The starting design was a 63-residue minibinder that laid two helices against a putative pre-16S rRNA nuclease from Alphaproteobacteria.

Target: MLFLDPSHLPKGPLMGVDPGSKTLGIAVCNTDRTVITPLTTIARTKFTEDARELLRLYDERKCRGLVVGLPLHMDGGDGRRAQSARSFVTNLLRIRDLPVAYEDERLSTFAAAERLIEAGVKPAGHKAMIDAEAAAVILASAIERIEQQAGGGQS

Starting design: GLSEEDRRRIRREYERERSIFRRIVAILVPLVGEDLKDYSRFFEVANEILEEIRERYLRALAQ

The binder's first helix set Phe21, Ile24 and Leu28 on a nonpolar target patch including Ala112, Ala113, Leu116, Ile117 and Val137, while its Arg23 formed a salt bridge with the target's Glu144. On the second helix, Phe42, Val45 and Ile49 gathered around the target's Leu116, and Glu48 and Glu52 paired with its Arg115. All structures and binding effects described here were computed, not measured.

Applied to this binder, R23P, L31F and F42E were predicted to be very detrimental to binding. No reliable pose emerged. Proline removed the bridge to the target's Glu144 and probably disturbed the helix, while glutamate put a charge where Phe42 had covered the target's Leu116. The share due to Phe31 was unclear.

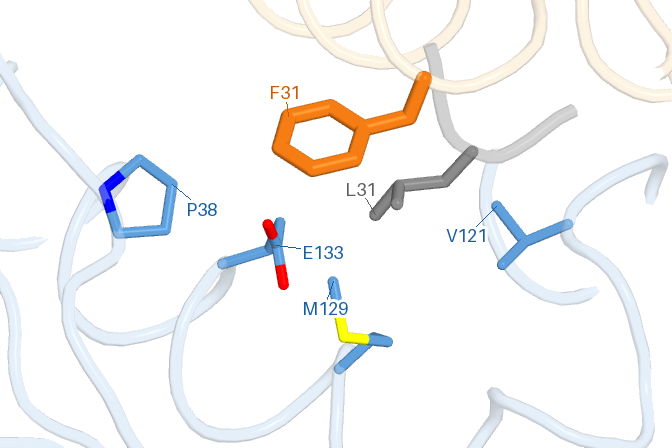
L31F overlaid on the earlier pose near target Val121 and Glu133, with the old side chain gray, the new one orange and target residues blue. Here and below, any dashes link polar atoms that lie close in one sampled model; the text follows the consensus of the predictions, so the two can differ.

The sequence containing E17K, A46G and E48R was modelled to bind more loosely, and its placement was uncertain. Glu17 had hydrogen-bonded to the target's Ser108, and Glu48 had paired with its Arg115. Reversing those charges may have introduced repulsion, and glycine may have loosened the second helix.

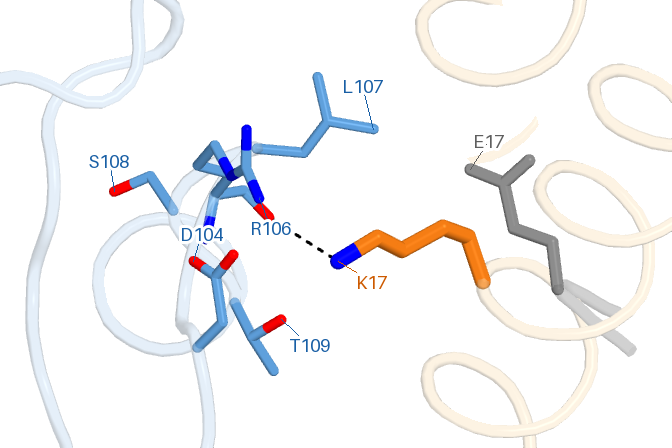
E17K near target Arg106, Ser108 and Thr109.

F21K, G33E and V45P likely made a much poorer binder, with no dependable pose. Lysine replaced a ring resting on the target's Ala112 and Leu116, and proline interrupted the second helix. Glutamate may also have strained the loop where Gly33 made a backbone hydrogen bond to the target's Gly120.

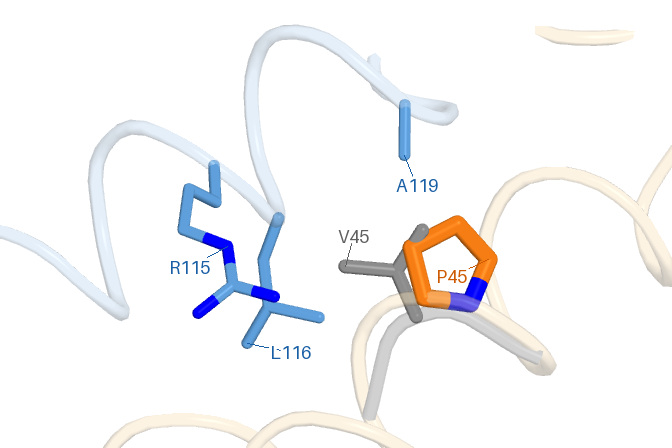
V45P overlaid on the earlier pose beside target Arg115, Leu116 and Ala119.

A46T with E52D was predicted to be detrimental. Thr46 only grazed the target's Leu116, as alanine had, and Asp52 kept the bridge to its Arg115. The contacts did not explain the loss, though both new residues are less suited to helices.

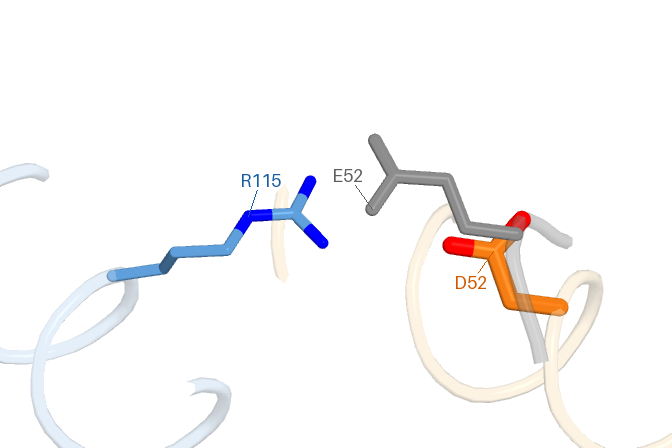
E52D beside target Arg115.

The candidate containing E17M, R41H and V45G was computed to bind far more loosely and could not be placed confidently. Methionine gave up the group that had bonded to the target's Ser108, histidine shortened a side chain lying on its Ala119, and glycine stripped away Val45's cover of its Leu116.

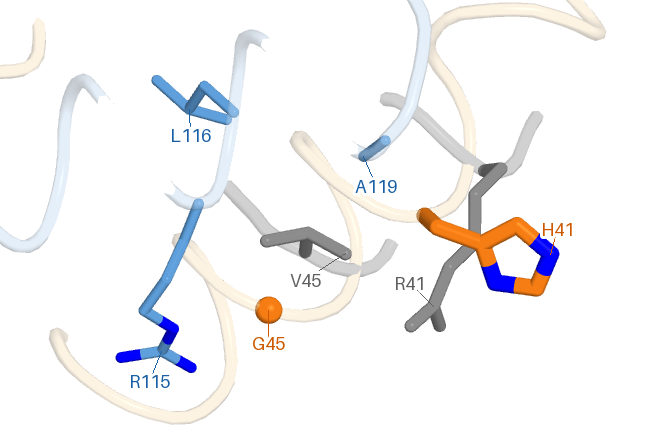
V45G and R41H overlaid on the earlier pose near target Arg115, Leu116 and Ala119.

I24S alone likely gave a poorer binder, without a trustworthy pose. Ile24 had nestled against the target's Ala113 and Val137. A small, polar serine presumably left that greasy spot underfilled.

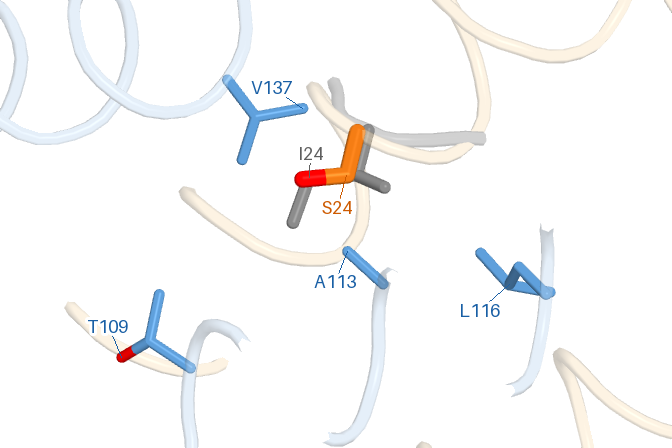
I24S among target Ala113, Leu116 and Val137.

Together, R16F, R23K and E51A were predicted to be beneficial, and this became the working design. Arg16 had rested on the target's Gln148, whereas Phe16 also reached its Arg106, Glu144 and Arg145, whose carbon stems can support a ring. Lys23 kept the bridge to the target's Glu144 and added one to Glu147. Position 51 made no lasting contact either way. Both new sets of contacts were plausible contributors.

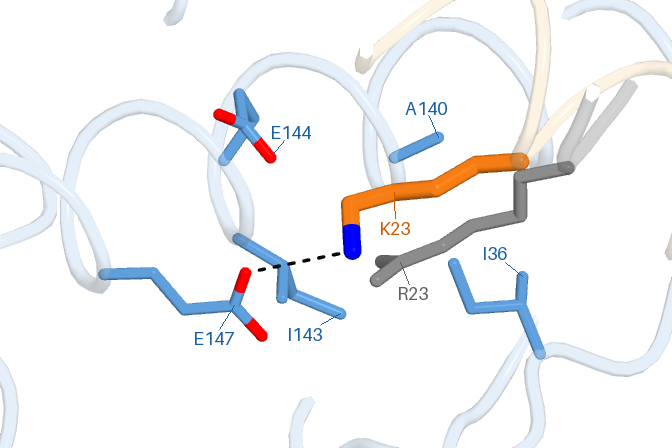
R23K near target Ala140, Glu144 and Glu147.

The sequence containing E15Q, F16L and V32L was expected to bind more loosely than the working design. Leu16 no longer reached the target's Arg106, Gln15 merely brushed its Gln148, and Leu32 sat on its Gly120 as valine had. The binder's Glu17 regained its hydrogen bond, but Lys23 lost the target's Glu147 and Ile27 lost the target's Ile36 and Pro38, suggesting a less favorable seat for the helix.

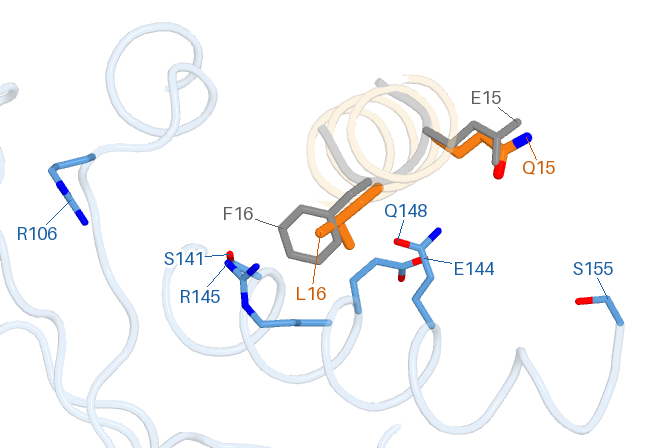
F16L and E15Q near target Arg106, Arg145 and Gln148.

S19G with I20V likely made a much better binder, and both mutations were carried forward. Gly19 gave up serine's hydrogen bond to the target's Glu144, while Val20 kept isoleucine's contacts with its Ser141 and Glu144. Elsewhere, the binder's Glu15 gained a backbone hydrogen bond to the target's Gln148, and Lys23 reached the target's Ile143. Smaller side chains may have let the helix settle closer.

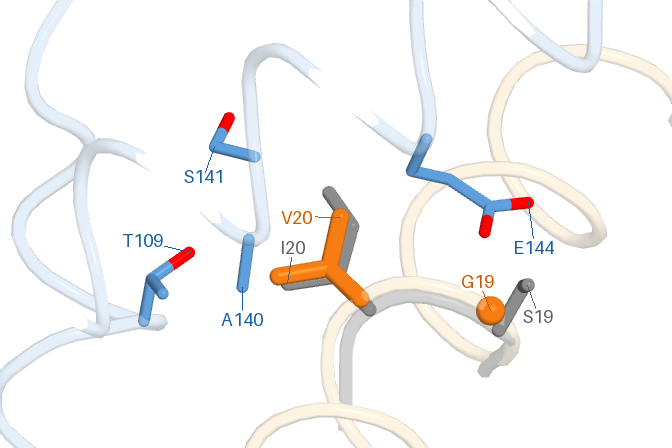
I20V and S19G near target Ala140, Ser141 and Glu144.

F16R and V20I, which restored two starting residues, were predicted to be strongly detrimental. Arg16 bridged to the target's Glu103 and hydrogen-bonded to its Ser141, but brought a positive charge close to its Arg145. Ile20 touched the same residues as valine, and the recent gains at binder Glu15 and Lys23 vanished. Repulsion or added bulk apparently outweighed the new polar bonds.

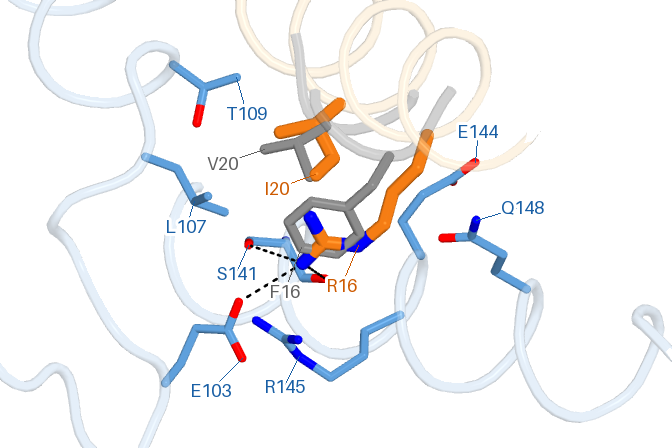
F16R and V20I near target Glu103, Ser141 and Arg145.

The candidate containing E15R was modelled to bind with about the same tightness and was not adopted. Arg15 kept the backbone hydrogen bond to the target's Gln148 and added contact with its Ser155. A bond made through the backbone could reasonably survive a charge reversal.

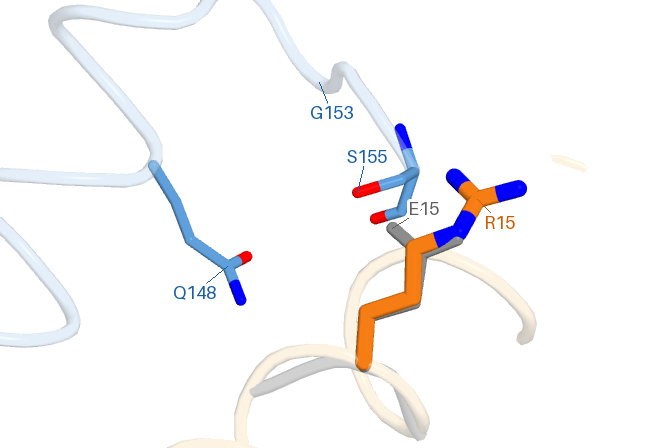
E15R near target Gln148 and Ser155.

L28F likely gave a better binder and joined the working design. Leucine had lain on the target's Leu116 and Ile117, while the larger ring spanned its Ile117, Val121 and Glu133. The binder's Val25 took up contact with Leu116 and Phe42 with Val121, as Leu31, Val32 and Val45 each lost a contact. The ring probably filled this largely nonpolar corner more completely.

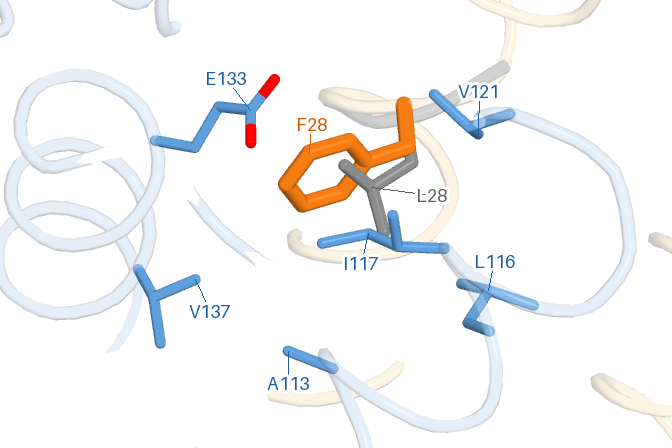
L28F among target Ile117, Val121 and Glu133.

Applied to that design, F21M, L31F and A46D were predicted to harm binding greatly, and no convincing pose was found. Methionine removed the ring from the target's Ala112 and Leu116, and aspartate put a charge near that same leucine. Leu31 had only skimmed the target's Val121 and Glu133, but a ring there might have crowded binder Phe28.

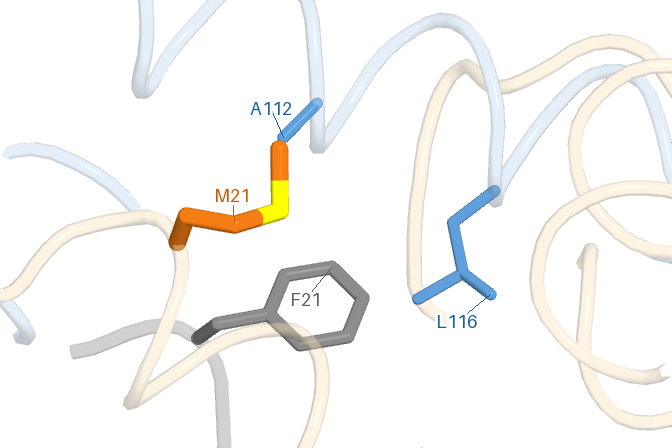
F21M overlaid on the earlier pose beside target Ala112 and Leu116.

The sequence containing only R41F was computed to bind far more loosely, with an unresolved pose. Arg41 had simply rested on the target's Ala119, which did not explain so large a loss. Its flexibility or charge may have mattered at this edge.

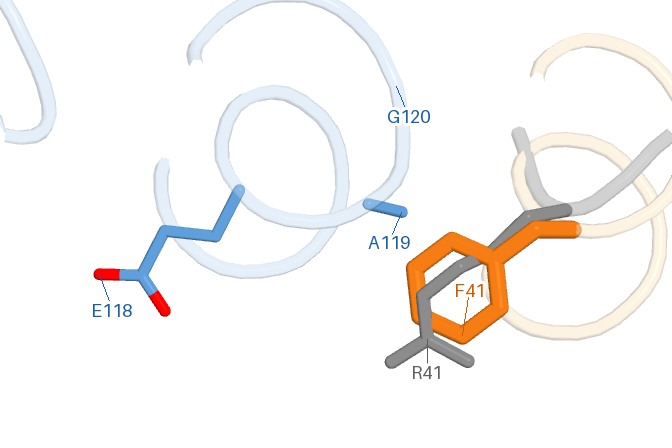
R41F overlaid on the earlier pose near target Glu118, Ala119 and Gly120.

V45Y, I49M and E52R likely made a much poorer binder, again lacking a reliable pose. All three original residues had touched the target's Arg115. Arg52 replaced a salt bridge with a like charge, tyrosine may have been too bulky beside the target's Ala119, and methionine changed the shape lying on its Ala112.

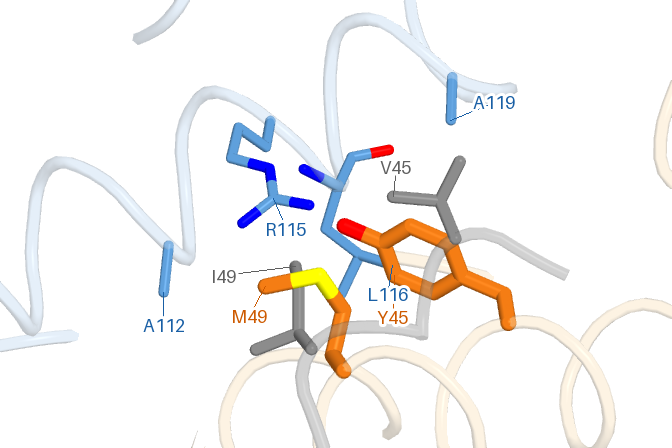
V45Y and I49M overlaid on the earlier pose near target Ala112, Arg115 and Ala119.

V20H with I24L was predicted to be detrimental. His20 hydrogen-bonded to the backbone of the target's Val137 and Ser141, and Leu24 kept isoleucine's partners. Binder Leu31 and Val32 regained contacts, but Glu15 lost its bond to the target's Gln148 and Phe16 left the target's Arg106. The bulkier histidine may have nudged the helix away.

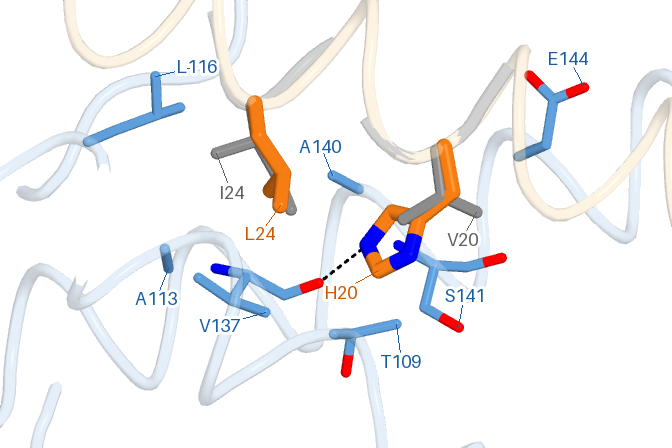
V20H and I24L near target Ala113, Val137 and Ser141.

The best design overall carried R16F, S19G, I20V, R23K, L28F and E51A. It had a confidently modelled interface and was predicted to bind far better than the start.

Final design: GLSEEDRRRIRREYEFERGVFRKIVAIFVPLVGEDLKDYSRFFEVANEILAEIRERYLRALAQ

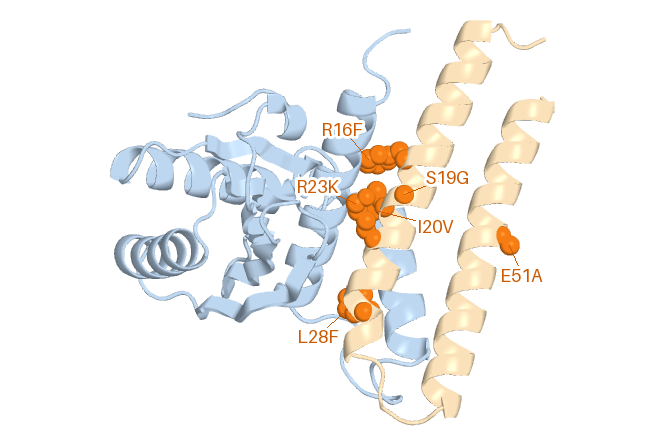
The final complex, with the target pale blue, the binder pale orange and side chains that differ from the start as orange spheres.

Against this target, the predictions favored a nonpolar core of binder Phe21, Ile24 and Phe28 over the target's Ala112, Ala113, Leu116, Ile117, Val121 and Val137, flanked by binder Phe42, Val45 and Ile49. Single mutations supported a nonpolar side chain over serine at 24, a ring over leucine at 28, and arginine over phenylalanine at 41, while position 15 tolerated either charge.

With less certainty, because the mutations came in groups, the predictions favored an aromatic residue at binder position 16, small residues at 19 and 20, lysine at 23 facing the target's Glu144 and Glu147, and glutamate at 52 facing its Arg115. They argued against prolines within the helices, charges on the nonpolar patch, and positive side chains beside the target's Arg115 or Arg145. Extra hydrogen bonds did not improve predicted binding when the surrounding fit suffered.